The target is an ImmA/IrrE family metallo-endopeptidase from Burkholderiaceae.

Target sequence: MSSSGFIVSPRSKQTIRTIAHSILDSLQLNGREVPILKVLEFAIRDDDYSFEVLDKADMIARFGEDAEGITSHKDNMIGLRTDVYMGAFNGNGRDRFTAAHELGHYIMHANEGLALPRRCETSTQTFCDSEWQANQFAREFLVDIRQLHHFRSAAEIAQHFGVSQQVASIQLDEAKKMAPTGTISK

Starting minibinder: MIKIDSKNERRILRRVKRFFDRLKRLGKKGRIKPREAKELFEIFIDDLKEMIKEKGLDELVDVLDDYAKSLWEYFDEVIEENKPEEKQ

All structures and binding effects here are computed rather than measured, and they could be mistaken.

The first mutant combines R15H and K29R in the binder's first helix. R15 hydrogen-bonds to the backbone of target E41, and K29 forms a salt bridge with target D55. This variant is predicted to show much weaker binding than the starting design. It has no reliable modelled pose. Histidine may fit poorly near E41, or arginine beside D55; the two cannot be separated.

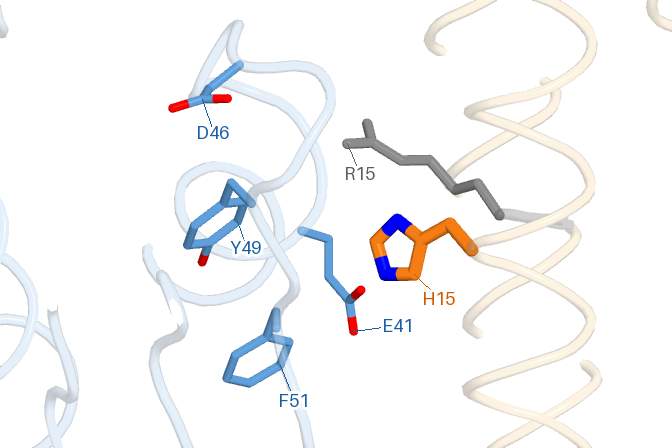
R15H near target E41, D46, Y49 and F51, with the old side chain gray, the new one orange and target residues blue. Only one of the repeated predictions is pictured each time, with dashes for its possible hydrogen bonds; the discussion ignores those that don't recur across predictions.

Next come R11D, F19E, L40I and D47S. Binder R11 pairs with target D47, F19 lies against target E41, and L40 against target F89; the binder's own D47 meets target K38 and F42. When you put these in, predicted affinity falls sharply. No convincing complex emerges, plausibly because two new carboxylates sit where they would face acidic target residues.

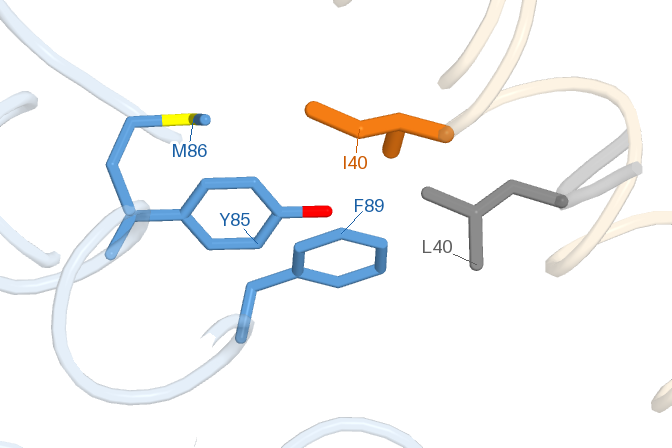
L40I beside target Y85, M86 and F89.

The binder is changed by F19L, R22Y, K29L and F44L. On the target, F19 touches E41, K29 pairs with D55, and F44 touches E41 and F42. R22 forms a salt bridge with E41, hydrogen-bonds to the F51 backbone and rests on F51 and V53. What follows in the prediction is impaired binding. The pose is uncertain, but neither tyrosine nor leucine can replace a salt bridge, which may explain the loss.

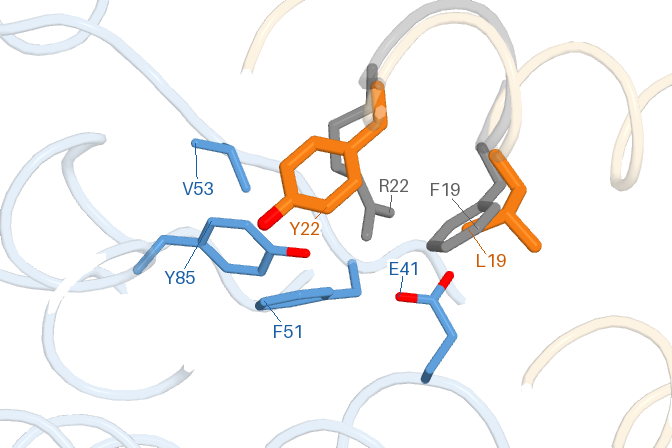
R22Y and F19L laid onto the earlier pose, with target E41, F51, V53 and Y85.

Consider R31E, E39D and F44L. Loop residue R31 grazes target T82 and M86, E39 has no lasting contact, and F44 lies on target E41 and F42. This mutant is predicted to bind more tightly, and it becomes the working design. L44 now packs against target K38 and F42, while binder R14 reaches the backbone of target D47 and R15 settles on target Y49. A smaller side chain at 44 may let the helices seat better. D39 still makes no steady contact, and E31 sits near the like-charged target D55, which does not explain a gain.

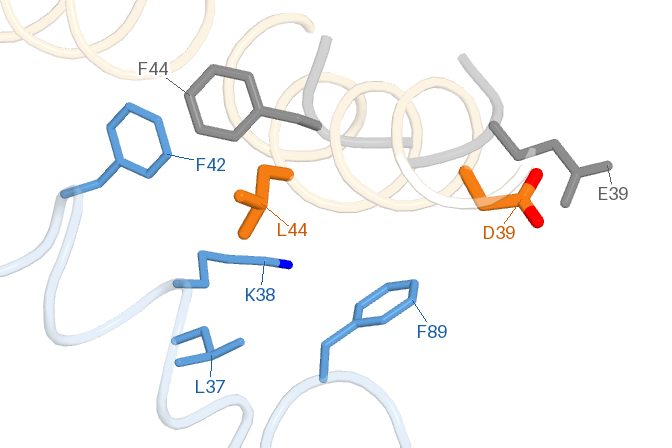
F44L and E39D, with the old binder laid onto the new pose, near target L37, K38, F42 and F89.

Now take R15L, L40V, I43H and M51D. On the target, R15 touches F42, Y49 and the backbones of I44 and D46; L40 rests on F89, I43 brushes K38, and M51 has no stable partner. The predicted effect is stronger binding, and all four are carried forward. L15 keeps the contact with target F42, V40 spans Y85, M86 and F89, H43 lies on F89, and D51 pairs with K38. Binder F19 also reaches F42, although R11 and R14 lose their bonds to the target backbone. Better coverage of the hydrophobic surface and the new salt bridge probably compensate, and position 15 evidently can do without arginine.

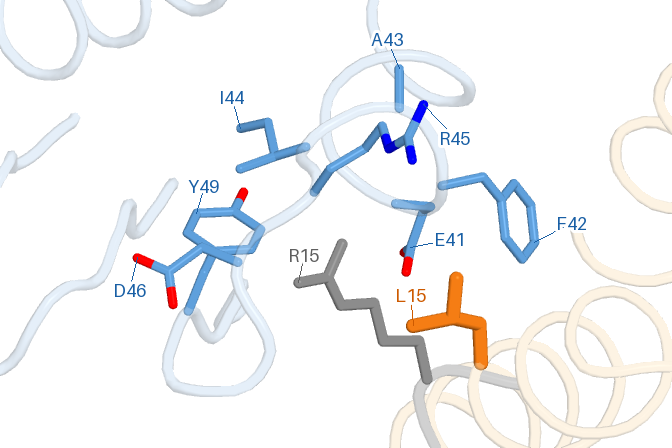
R15L with target E41, F42, A43, I44, R45, D46 and Y49.

K33T and K55E replace two binder lysines, in the loop and second helix, that have no steady target contact. This variant is expected to show stronger binding than the working design, and it takes over that role. T33 makes no lasting contact, but E55 forms a salt bridge with target R45, so the charge reversal is the likelier contributor. The pose also shifts: binder R18 loses its bonds to the target backbone, while R22 hydrogen-bonds to target Y85, R25 to the backbone of target V53, and L26 reaches target T82.

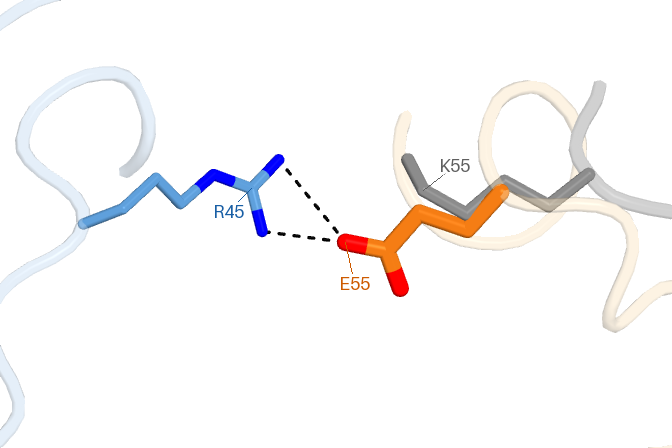
K55E and target R45, with the old binder laid onto the new pose.

The next mutant carries L26M, H43T, D47N and E54D. On the target, L26 contacts V53 and T82, H43 contacts F89, D47 lies on K38 and F42, and E54 skims K38. With these substitutions, computed affinity drops steeply. No dependable pose is found. Losing a ring against F89 and a negative charge near K38 could both matter.

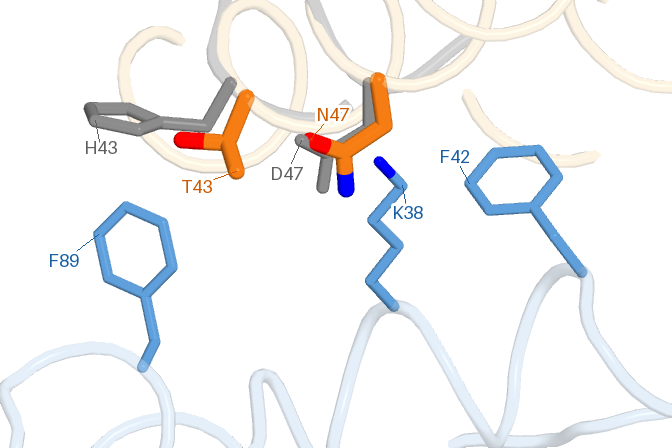
D47N and H43T laid onto the earlier pose, near target K38, F42 and F89.

The binder is changed by F19H and V61A. F19 packs on target F42, while V61, in the third helix, has no steady contact. What follows is a predicted weakening of binding. H19 hydrogen-bonds to target E41 instead, and the binder shifts, bringing its N-terminus onto the target but losing the contacts of R22 with target Y85 and L26 with target T82. A61 stays out of the interface, so the likelier cause is trading aromatic packing for a polar bond.

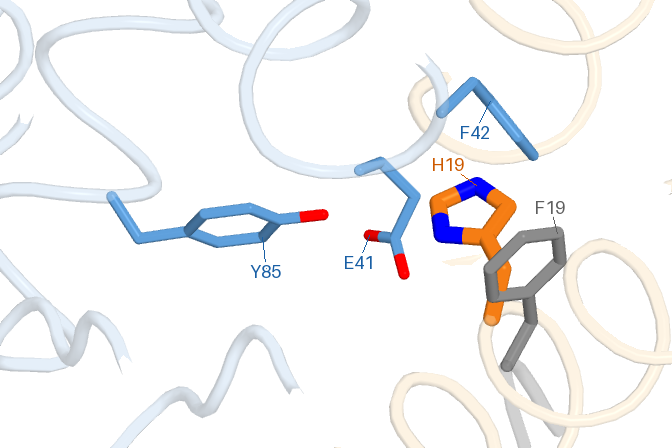
F19H with target E41, F42 and Y85.

F19H is then paired with E36Q, changing the residues that rest on target F42 and M86, respectively. This mutant is expected to bind far more loosely than the working design. H19 again turns to target E41, Q36 only grazes M86, and the shifted binder loses the bond from R22 to target Y85. Loosening both hydrophobic contacts together may account for the larger drop.

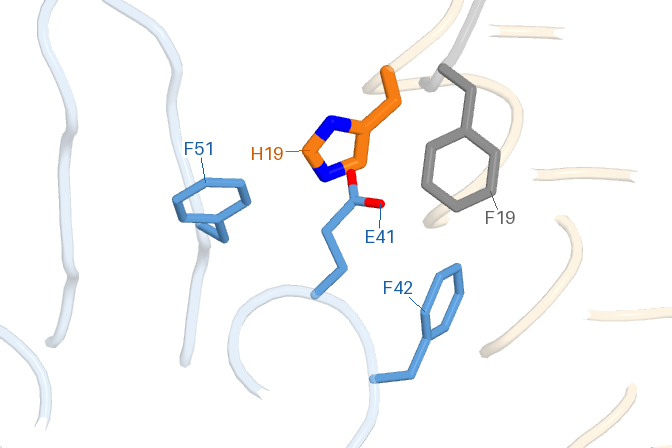
F19H with target E41, F42 and F51.

Take R25Q and V40E. Binder R25 bonds to the backbone of target V53 and pairs with target D58, while V40 sits on target Y85, M86 and F89. The computed effect is much weaker binding. The model cannot place this mutant with confidence. Glutamine gives up a salt bridge, and glutamate would press a charge into a hydrophobic patch; either could be costly.

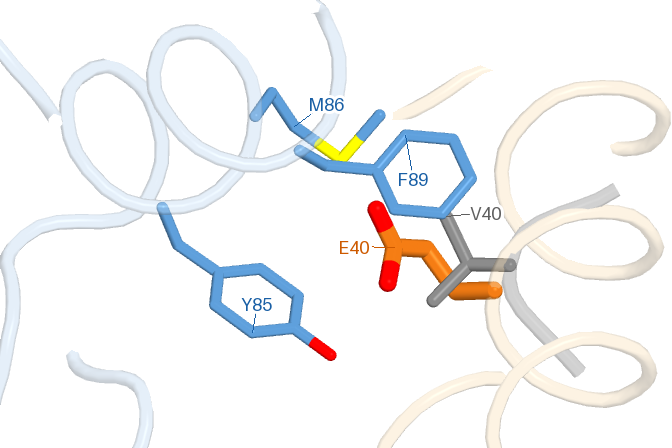
V40E laid onto the earlier pose, against target Y85, M86 and F89.

Another mutant combines K29R, E31L, E36L and D47I. On the target, K29 pairs with D55 and D58, E31 lies against D55 and T82, E36 against M86, and D47 against K38 and F42. This variant is predicted to show far weaker binding than the working design. No trustworthy pose explains why. Removing the like-charge pairing at 31 might seem helpful, but any benefit is outweighed in this combination.

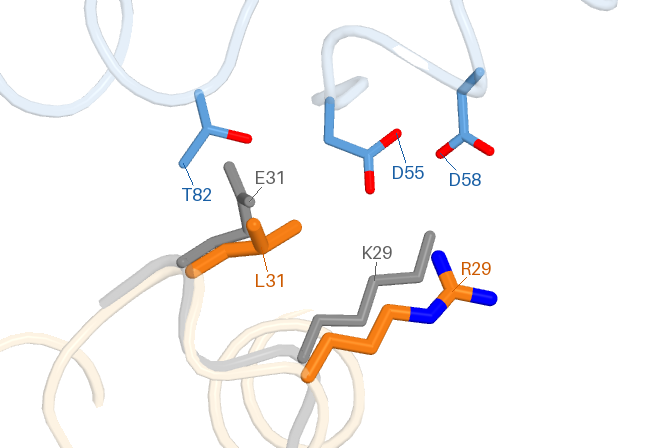
E31L and K29R laid onto the earlier pose, near target D55, D58 and T82.

Now come F19H, K28S and H43K. Binder F19 touches target F42, K28 has no regular partner, and H43 touches target F89. When you put these in, modelled affinity falls a long way. K43 still lies on F89 and S28 makes no steady contact, but H19 once more bonds to target E41, and binder R22, R25 and L26 lose contacts as the pose moves. The recurring shift suggests that the phenylalanine helps hold the first helix in register.

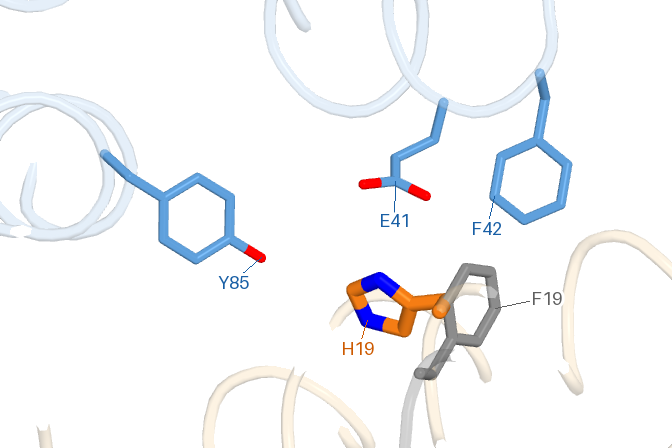
F19H alongside target E41, F42 and Y85.

The binder is changed by L44H and D47S in its second helix, where L44 touches target E41 and D47 touches target K38 and F42. The prediction is essentially no net effect on binding, and the working design stays. H44 packs against target K38, F42 and F89, and S47 hydrogen-bonds to K38. These gains may offset the contacts that binder R22, R25 and L26 lose in the shifted pose. Position 47 therefore need not always be charged.

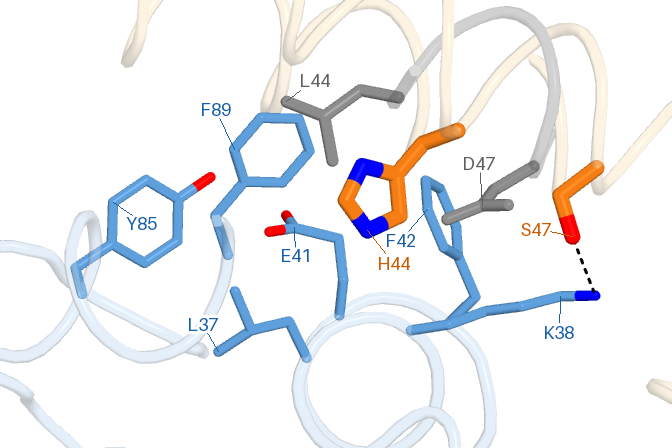
L44H and D47S among target L37, K38, E41, F42, Y85 and F89.

Consider I32V, E36K and V40F. Binder I32 and E36 both rest on target M86, and V40 covers target Y85, M86 and F89. This mutant is predicted to bind much more loosely. V32 keeps its contact, but K36 leaves M86 and just brushes target N90, and F40 no longer reaches Y85. Binder F19 also comes off target F42 as the pose changes. The large ring at 40 may wedge the surfaces apart, though the charge reversal at 36 could contribute.

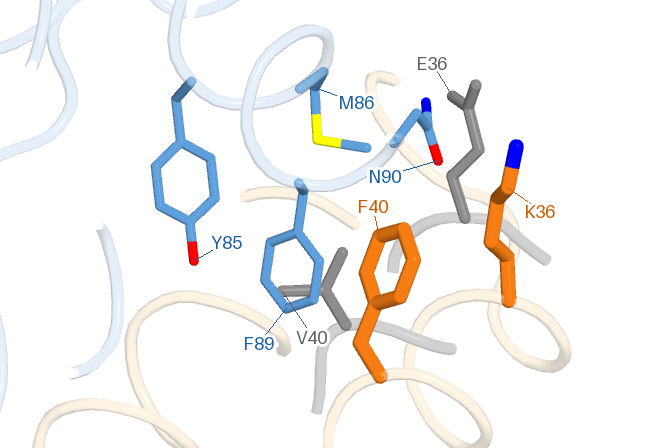
V40F and E36K with target Y85, M86, F89 and N90.

Next are R18S, D47Y and D51E. On the target, R18 lightly touches E41, Y49 and S50, D47 lies on K38 and F42, and D51 lies on F42 while pairing with R45. The expected effect is that binding gets much weaker. The complex has no well-defined pose. Tyrosine and the longer glutamate may crowd F42, but that remains a guess.

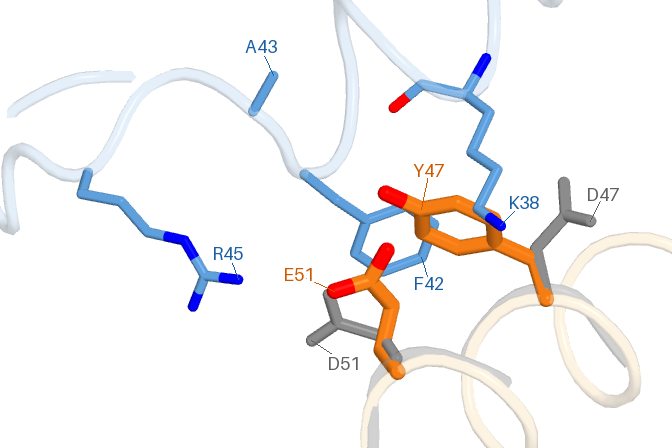
D47Y and D51E laid onto the earlier pose, near target K38, F42, A43 and R45.

E31F, L48V and E50D alter binder residues that touch target D55 and T82, pack on target F42, and pair with target K38, respectively. This variant is expected to show greatly weakened binding. It too lacks a credible pose. Valine and aspartate are shorter than the residues they replace and may fall short of their partners, and valine is also less favorable in a helix.

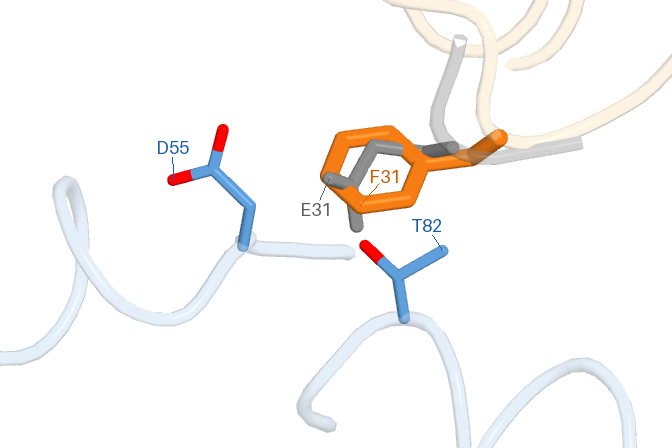
E31F beside target D55 and T82.

Now take L26A, E31L, L44M and L48V. On the target, L26 contacts V53 and T82, E31 contacts D55 and T82, L44 contacts E41, and L48 contacts F42. With these in the binder, predicted affinity falls markedly. L31 and V48 keep their partners and M44 spreads over target L37, K38 and F42, but A26 loses steady contact. The pose shifts, breaking the bonds of binder R22, R25 and K29 to target Y85, V53 and D55. The leucine at 26 may be what supports this row of polar contacts.

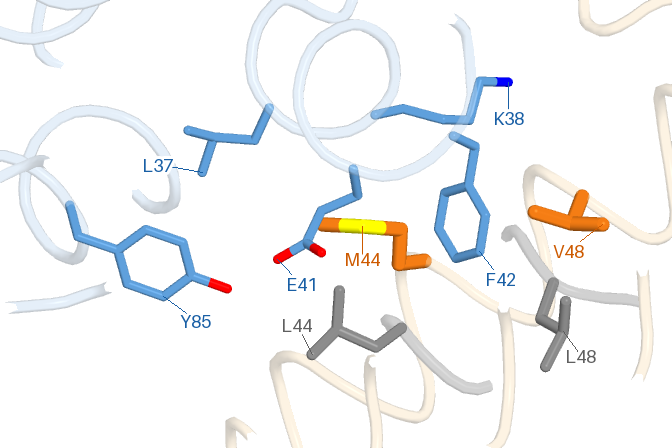
L44M and L48V with target L37, K38, E41, F42 and Y85.

The binder is changed by F19D, R25G and E54Q. F19 rests on target F42, R25 holds target D58 and the V53 backbone, and E54 grazes target K38. What follows in the prediction is severe impairment of binding. No firm pose is obtained. Aspartate would replace aromatic packing with a charge near target E41, while glycine removes the arginine's bonds and may destabilize the helix.

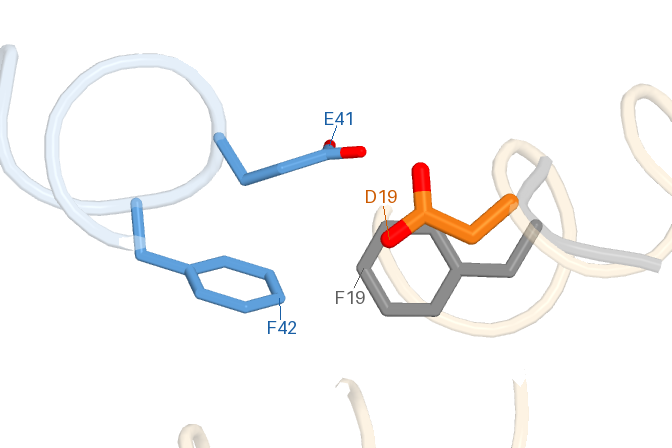
F19D near target E41 and F42.

The best design overall is the one reached with K33T and K55E, which also carries R15L, R31E, E39D, L40V, I43H, F44L and M51D. It has a confidently modelled interface and is predicted to bind far better than the starting design.

Final sequence: MIKIDSKNERRILRLVKRFFDRLKRLGKKGEITPREAKDVFEHLIDDLKEDIKEEGLDELVDVLDDYAKSLWEYFDEVIEENKPEEKQ

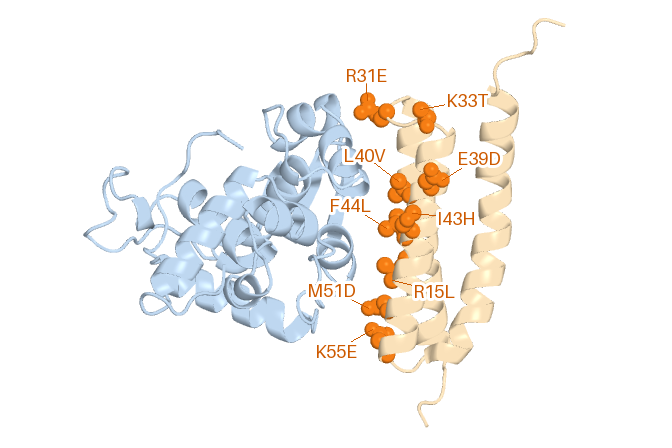
The final complex, with the target pale blue, the binder pale orange and side chains that differ from the start as orange spheres.

For this target, the predictions favor a binder that covers two hydrophobic patches and matches the charges around them. Target F42 takes phenylalanine at binder position 19 and leucine at 48. The patch of target Y85, M86 and F89 takes a compact valine at 40, flanked by binder I32, E36 and H43. Binder L26 fills the space against target V53 and T82.

Along the first helix, the predictions favor basic side chains: R22 for target E41, Y85 and the F51 backbone, R25 for target D58 and the V53 backbone, and K29 for target D55 and D58. Along the second they favor acidic ones, with E50 facing target K38, and D51 and E55 facing target R45. Positions 44 and 47 allow some variation, since histidine and serine together are tolerated.

The predictions argue against polar residues at 19, charge or bulk at 40, a very small residue at 26, and removing the first helix's salt bridges. Because every mutant carries several substitutions, these preferences are inferences, best supported at position 19.